# Fitting a nanobody to a helix, a loop and a strand

How should a binder cover a surface where greasy and charged groups sit side by side? On this gelsolin-like domain-containing protein from Protostomia, a helix carries Ala77, Tyr78 and Val81 just ahead of two acids, Asp84 and Asp85. A glycine-rich loop, Gly88 to Pro91, leads into a strand running from Val92 to Arg95, with Phe62 on another strand. Burying the hydrocarbon is generally favorable, but each polar group pulled out of water needs something in return.

Target sequence: MNRVDPAFARVDAKRAGFYVWRIENMQVVPIAKEFYGEFFRGDSYIVLSIKDVRGLDSHVHFWLGNDTSQDEAGVAAYKSVELDDLLGGSPVEHREVEGHESRRFLGYFPNGIK

Starting nanobody: EVQLQASGGGLVQAGGSLRLSCAASGRTSDLLVAAWFRQAPGKEREFVTAILLMIGRTSYTDSVKGRFTISRDNAKNTVYLEMNSLKPEDTAVYYCATAETFRRNRLSRLEEYDYWGQGTQVTVSS

In silico complex, binder last:
Amino acid sequence: MNRVDPAFARVDAKRAGFYVWRIENMQVVPIAKEFYGEFFRGDSYIVLSIKDVRGLDSHVHFWLGNDTSQDEAGVAAYKSVELDDLLGGSPVEHREVEGHESRRFLGYFPNGIK
Amino acid sequence: EVQLQASGGGLVQAGGSLRLSCAASGRTSDLLVAAWFRQAPGKEREFVTAILLMIGRTSYTDSVKGRFTISRDNAKNTVYLEMNSLKPEDTAVYYCATAETFRRNRLSRLEEYDYWGQGTQVTVSS
């Protein structure tokens, strides 16, 4: 059964966009845009970047805080693949770990991440 | 840097079984996907199976479904391919491959993978 988490319902796969979710108590929770870039080490997050420069270029990152539980980390990985499926499998999947984030991930946050 | 060592190949009669291993060394903690490909003489390297290492989700090419099983042991940084009910058309050099990122709809593509093993020969006689 290919059910899609309702937290992903607002995603428009056909348009450029930037979305952040937090994994909290095993649940995917959308984050208000004023809090983008504020990552708590006790949590895990999913970040989706869709850019439209000579075609759509989509990247899904699951970010693991150093104090996140194994269960929440597992949910983050699992839900990030679910989001990938919603988008037709075209996004590039990335794992990000607190303190060791990729340059691409850090580039999404011009004022840095917390 | 990641190095892959594939092993377990050999000569087996049709209907037989083999288990291939792919052991990873180096910076293995960032790997997200592993796959097996194979190349028969005179043919291009083709996709056999893949596994998403963090969640265990697998995919298989149609010709091996029900006969081959990919699995992982993350503690040993090793991926396995159990091959049952082998047929002569399964004869090939089998290569394992891994990557630090992936696109789920492109797991069958050679270009998706960053690191490759040297291959192990599987020969199935009739």
């Amino acid at each position: 059964m290919n059910r899609v988490d309702p937290a992903f319902a607002r995603v428009d796969a056909k348009r450029a966009g930037f979305y952040v979710w937090r994994i909290e108590n095993m649940q995917v929770v959308p984050i208000a845009k004023e809090f983008y870039g504020e990552f708590f080490r006790g949590d895990s997050y999913i970040v989706l970047s869709i850019k439209d420069v000579r075609g759509l270029d989509s990247h899904v990152h699951f970010w693991l805080g150093n104090d996140t539980s194994q269960d929440e980390a597992g949910v983050a990985a699992y839900k990030s693949v679910e989001l990938d499926d919603l988008l037709g499998g075209s996004p590039v999947e990335h794992r990000e770990v607190e303190g060791h984030e990729s340059r691409r991930f850090l580039g999404y946050f011009p004022n840095g991440i917390k | 840097e990641v190095q892959l060592q594939a092993s377990g190949g050999g000569l087996v009669q049709a209907g037989g079984s083999l288990r291939l291993s792919c052991a990873a060394s180096g910076r293995t903690s960032d790997l997200l996907v592993a796959a097996w490909f194979r190349q028969a003489p005179g043919k291009e390297r083709e996709f056999v199976t893949a596994i998403l290492l963090m969640i265990g989700r697998t995919s298989y090419t149609d010709s091996v479904k029900g006969r081959f099983t990919i699995s992982r042991d993350n503690a040993k940084n090793t991926v396995y391919l159990e091959m049952n009910s082998l047929k002569p058309e399964d004869t090939a050099v089998y290569y394992c491959a891994t990557a630090e990122t992936f696109r789920r709809n492109r797991l069958s593509r050679l270009e998706e993978y960053d690191y490759w093993g040297q291959g192990t020969q599987v020969t199935v006689s009739s």

Residues are numbered sequentially along each chain, with no antibody numbering scheme. All structures and outcomes here came from computation, and none was measured in an experiment.

In the starting model, the binder's CDR1 met the target's strand, CDR2 covered the helix and Phe62, and CDR3 reached across strand, loop and helix. Each round tested a mutation on the best design so far.

## The helix acids and the glycine loop

Round 1 swapped in R57H, and the binder was predicted to bind much like the starting design. The binder's Arg57, in CDR2, had formed a salt bridge with the target's Asp85. Histidine gave that up and leaned against Tyr78, while the binder's Arg104 picked up a contact with Val81. The new packing may have offset the loss, or the bridge may have been worth little.

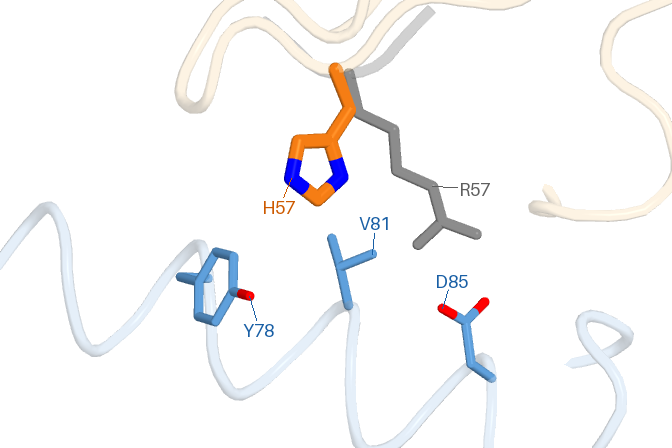
R57H near the target's Tyr78, Val81 and Asp85, with the old side chain in gray, the new one in orange and target residues in blue. Each close-up shows one of several predicted models, with close polar atoms joined by dashes; the text follows the consensus of the predictions, so the two can differ.

In round 2, R57T left predicted binding neither stronger nor weaker. The short threonine found no lasting partner, and the binder's Arg104 also stopped nestling against Asp85. With nothing gained in exchange, the Arg57 bridge looked dispensable in this design.

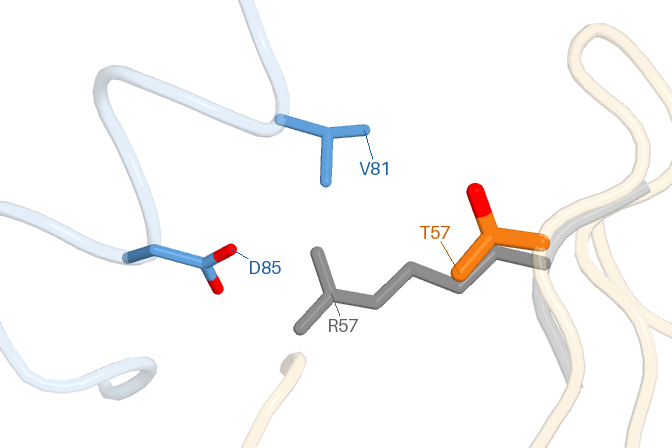
R57T beside the target's Val81 and Asp85.

With N105D included in round 3, the model had the binder tracking the starting design closely. Asn105, in CDR3, had lain against the target's Gly89, sharing a backbone hydrogen bond with it and making another hydrogen bond to the backbone of Gly88. Aspartate, whose side chain cannot donate such a bond, lost the Gly88 link but kept both Gly89 contacts and touched Ser90.

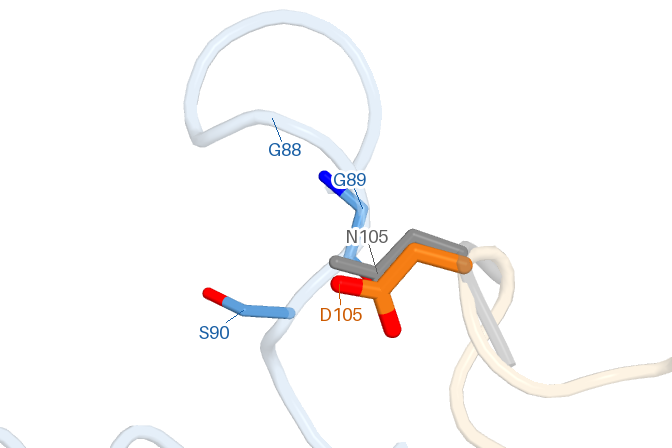
N105D at the target's Gly88, Gly89 and Ser90.

Round 4 brought in R104K, and predicted binding stayed about level. Arg104, in CDR3, had rested against the target's Asp85 and Gly89, with a salt bridge to the first and a backbone hydrogen bond to the second. Lysine preserved both bonds and shifted its packing from Gly89 to Val81, while the binder's Asn105 let go of Gly88. One long, positive side chain apparently stood in for the other.

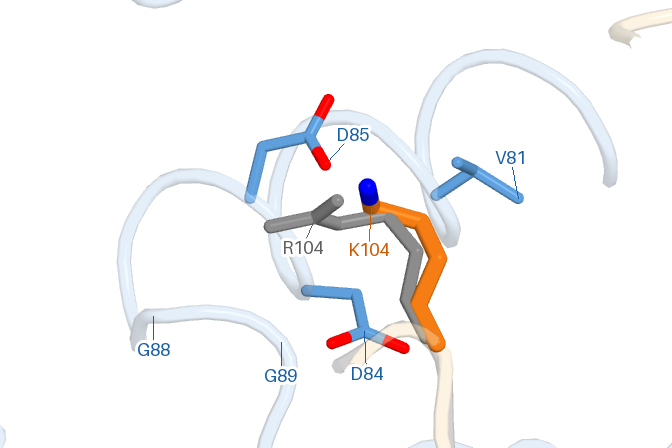
R104K among the target's Val81, Asp84, Asp85 and Gly89.

R57K, in round 5, made the binder no more or less potent in the prediction. Lysine retained arginine's charge but only grazed the target's Asp85, and the binder's Arg104 moved its packing from Asp85 to Val81 and Asp84. Keeping the charge was not enough to keep the bridge.

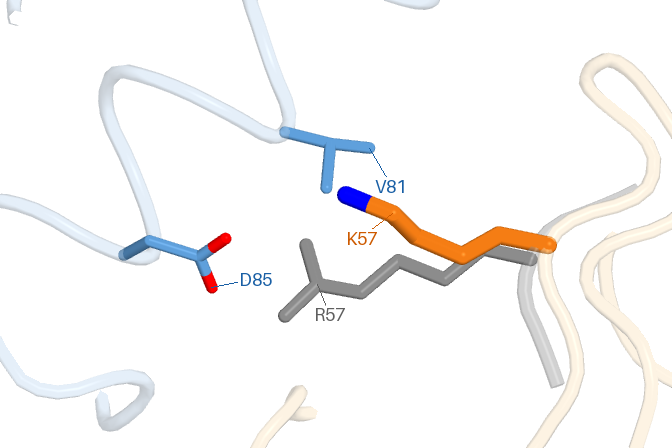
R57K beside the target's Val81 and Asp85.

Carrying R57S in round 6, the binder was again expected to keep pace with the starting design. Serine replaced the Asp85 bridge with no stable contact, and the binder's Arg104 slid its packing from Asp85 to Val81. Exposed salt bridges compete with water, which may explain the small cost. None of these mutations was kept.

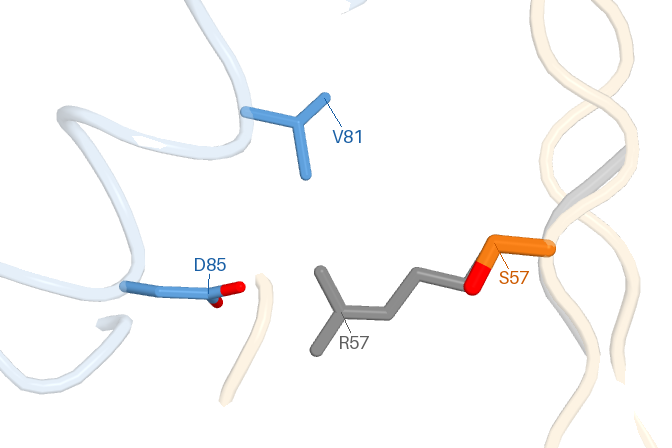
R57S with the target's Val81 and Asp85.

## CDR1 against the strand

Round 7 swapped in L32G, and the binder came out far weaker in the prediction. Leu32 had sat against the target's His94 and Arg95. With glycine, the complex could not be modelled reliably, so the new contacts are unknown. Removing the side chain plausibly took away a hydrophobic support and loosened the loop.

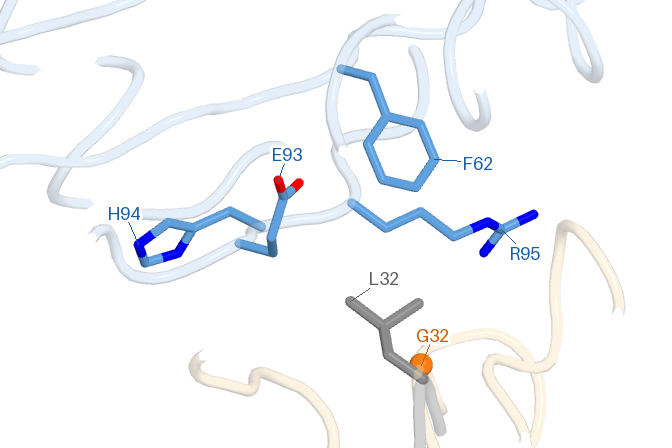
L32G near the target's Phe62, Glu93, His94 and Arg95.

S29F, in round 8, did little to computed binding. The binder's Ser29 had a backbone hydrogen bond with the target's Arg95, and phenylalanine made the same bond while its ring found no partner. The serine stayed.

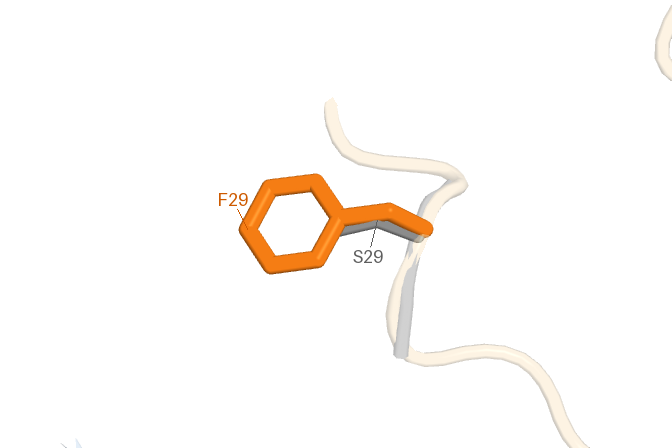
S29F, with no target residue near enough to be drawn.

With L32P in round 9, the binder was predicted to underperform the starting design. Proline held neither of leucine's contacts with His94 and Arg95. The binder's Asp30 gained a backbone hydrogen bond with Arg95, but its Asn105 lost the bond to Gly88. Glycine and proline both lack leucine's reach, suggesting that this position needed a side chain extending to the strand.

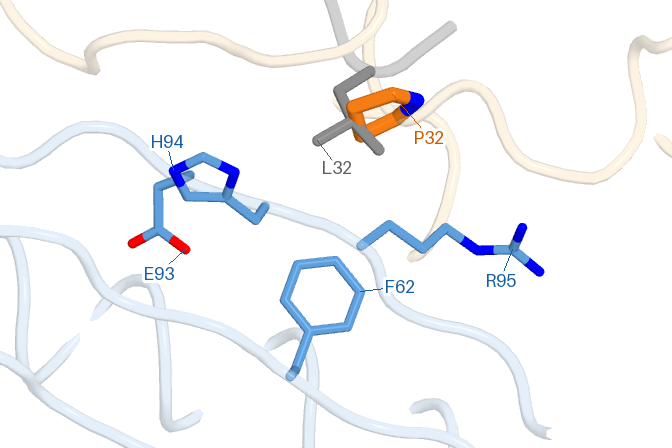
L32P facing the target's His94 and Arg95.

## CDR3 where the loop joins the strand

Round 10 introduced R103F, and predicted binding fell sharply. The binder's Arg103 had lain against the target's Val92. The phenylalanine variant gave no trustworthy arrangement of the two proteins, so contacts cannot explain the drop. A broad, rigid ring may not have fitted where a flexible chain could.

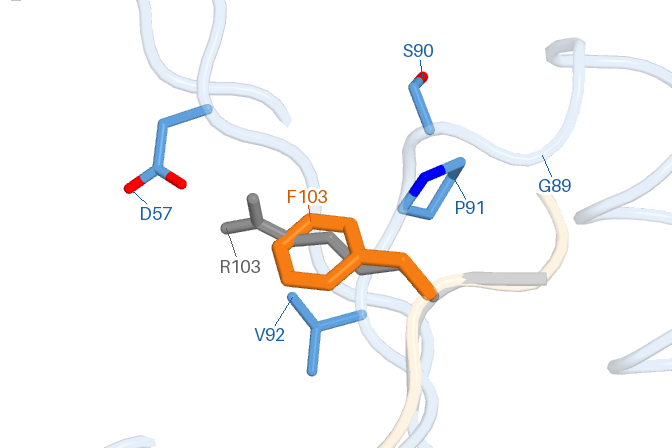
R103F near the target's Asp57, Ser90, Pro91 and Val92.

In round 11, R103V rendered the binder more potent in the prediction. Valine kept arginine's contact with Val92 and added Ser90. The binder's Asn105 gained a further hydrogen bond to the Gly89 backbone, although Arg104 no longer pressed against Asp85. Given the phenylalanine result, compactness probably mattered alongside hydrophobicity, letting CDR3 settle onto the loop. This became the best design so far.

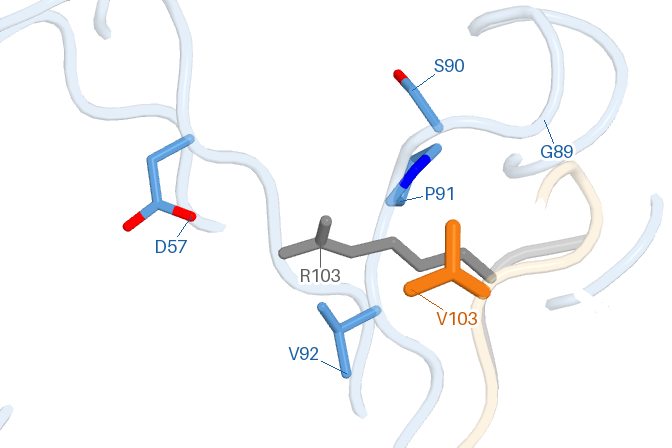
R103V near the target's Asp57, Ser90, Pro91 and Val92.

When N105Y was added in round 12, the binder was expected to fall behind the R103V design. Tyrosine kept the backbone-to-backbone bond and packing at Gly89 and touched Ser90, but lost asparagine's other hydrogen bonds to Gly88 and Gly89. The binder's Arg104 gained a salt bridge with Asp84. Aspartate had done without such bonds harmlessly in the earlier design, so the ring's bulk may have been the problem.

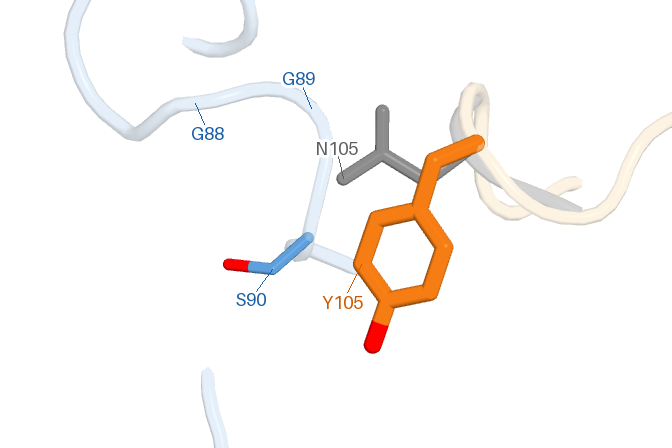
N105Y at the target's Gly88, Gly89 and Ser90.

## Arg95 and the face of the helix

Round 13 swapped in S29Q, and modelled binding matched the best design so far. Like serine and phenylalanine, glutamine made only the backbone hydrogen bond with the target's Arg95. The side chain seemed to matter little, and serine was retained.

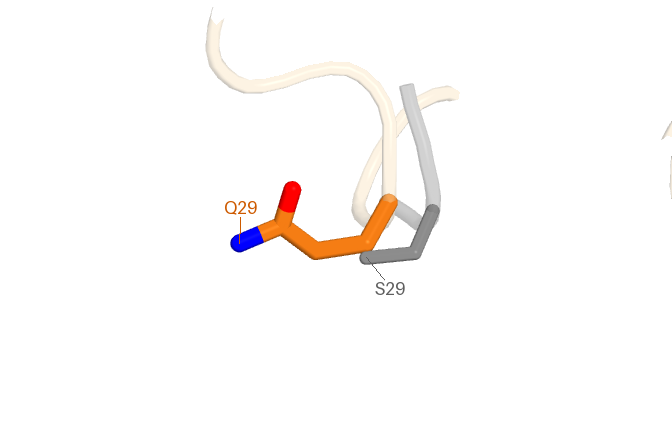
S29Q, with no target residue within drawing range.

I55L, in round 14, made the binder less potent by prediction. Ile55, in CDR2, had covered the target's Ala77, Tyr78 and Val81, and leucine touched the same residues. The contacts do not explain the loss, though isoleucine's branch near the backbone may have fitted the helix more snugly.

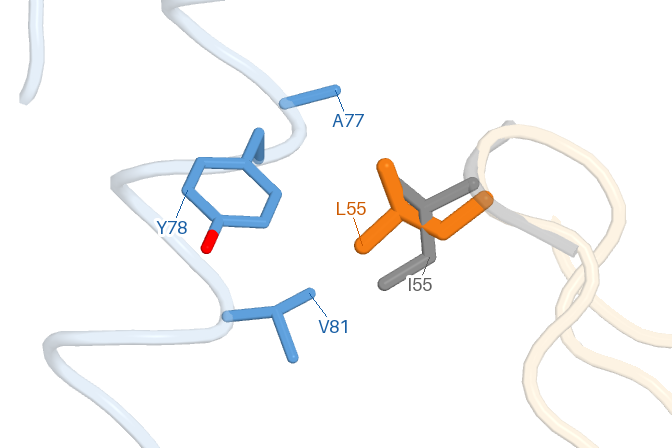
I55L against the target's Ala77, Tyr78 and Val81.

With R104L included in round 15, the binder was predicted to outbind the best design so far. Leucine gave up arginine's salt bridge with Asp85 but kept the backbone bond and packing at Gly89, and it settled against Val81, Asp84 and Asp85. Even acidic residues have carbon near the backbone for a nonpolar group to cover. Lysine had reached Val81 without benefit, so broader packing with no charge to bury is a likely explanation. R103V+R104L was carried forward.

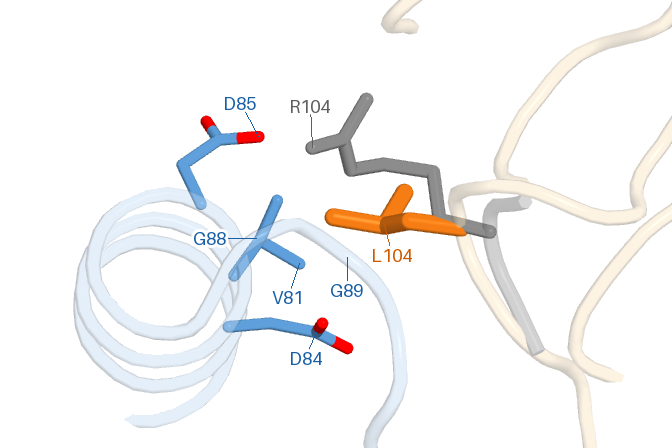
R104L among the target's Val81, Asp84, Asp85 and Gly89.

Round 16 swapped in L52Y and ended with a weaker predicted binder. Tyrosine maintained the contact that Leu52, in CDR2, had made with the target's Val81. Elsewhere the binder's Asp30 lost its salt bridge with Arg95, Ile55 came off Val81 and Thr101 came off Val92, while Leu31 gained a backbone bond with Arg95. Such scattered changes suggest that the larger ring nudged the whole binder out of place.

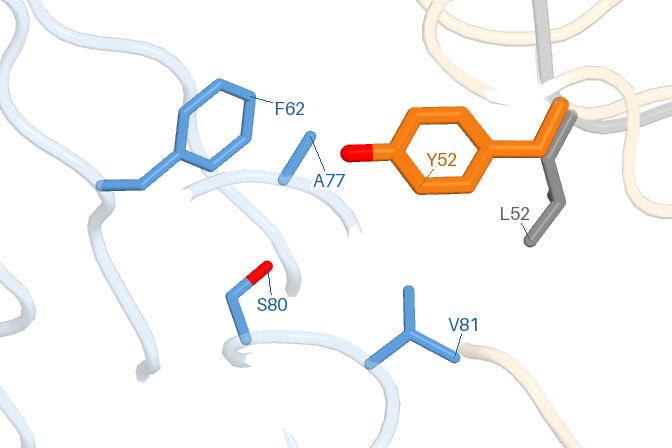
L52Y near the target's Phe62, Ala77, Ser80 and Val81.

In round 17, R57I lowered the binder's predicted potency. In the R103V+R104L design, Arg57 both touched Val81 and bridged to Asp85, whereas isoleucine met only Tyr78. The earlier replacements at 57 had been tolerated while Arg104 also paired with Asp85. With leucine at 104, Arg57 may have mattered more as that acid's remaining charged partner, although isoleucine itself could have been a poor fit.

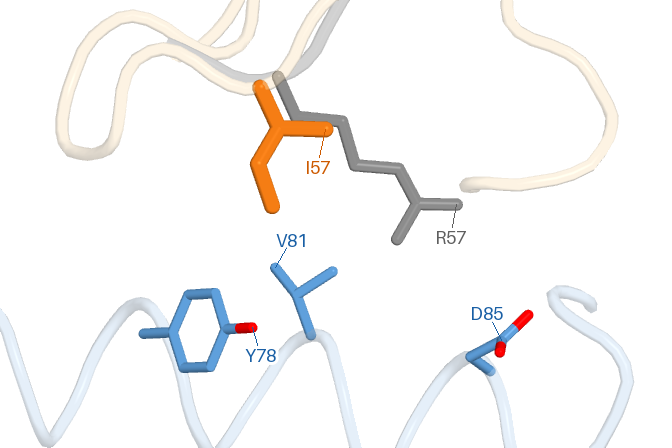
R57I beside the target's Tyr78, Val81 and Asp85.

## CDR3 along the target's backbone

With N105I in round 18, the binder was expected to stay close to the best design so far. Isoleucine lost asparagine's side-chain hydrogen bonds to Gly88 and Gly89, held the other Gly89 contacts and touched Ser90. Tyrosine had made the same contacts and fared worse, again pointing to size. Asparagine remained.

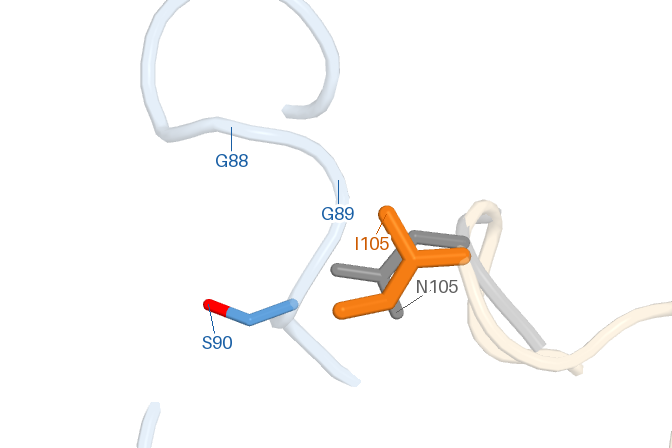
N105I at the target's Gly88, Gly89 and Ser90.

Round 19 swapped in F102R, and the binder ended up far weaker in the prediction. Phe102 had lain against the target's Glu93 and shared a backbone hydrogen bond with it. Arginine kept both contacts and added a salt bridge, and the binder's Leu32 gained Phe62 and Glu93. However, Leu104 lifted off Val81 and Asp85, and Asn105 lost a bond to Gly89. The aromatic ring may have been holding CDR3 in the shape that seated those residues.

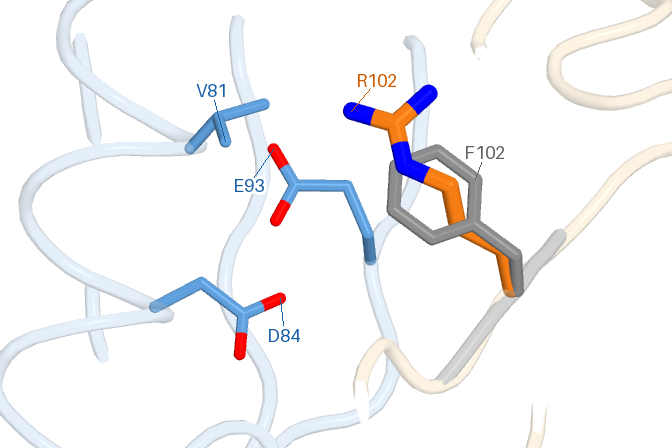
F102R with the target's Val81, Asp84 and Glu93.

## What this surface asks of a binder

The best design overall was R103V+R104L, predicted to bind far better than the start, with a confidently modelled interface.

Final sequence: EVQLQASGGGLVQAGGSLRLSCAASGRTSDLLVAAWFRQAPGKEREFVTAILLMIGRTSYTDSVKGRFTISRDNAKNTVYLEMNSLKPEDTAVYYCATAETFVLNRLSRLEEYDYWGQGTQVTVSS

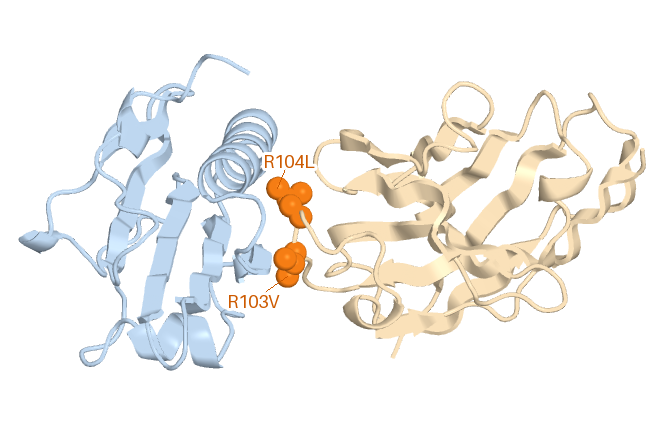
The whole final complex, with the target in pale blue, the binder in pale orange and the side chains changed from the start as orange spheres.

The predictions favor closely fitted nonpolar side chains, supported by backbone hydrogen bonds to the target's Gly89, Glu93 and Arg95. In the binder's CDR3, that means phenylalanine at 102, a compact valine at 103 against Ser90 and Val92, and leucine at 104 between the helix and Gly89. They also favor keeping Leu32 on the strand and Leu52 and Ile55 on the helix.

Position 29 appears permissive, and 105 accepts modestly sized residues. Arginine is the safer choice at 57 once 104 is uncharged. The binder's Asp30, Met54 and Thr101 also contact the target but were never varied.

The models argue against glycine or proline at 32, aromatic rings at 52, 103 or 105, and even the subtle change to leucine at 55. They also discourage chasing a salt bridge, such as one from 102 to the target's Glu93, at the expense of the surrounding packing.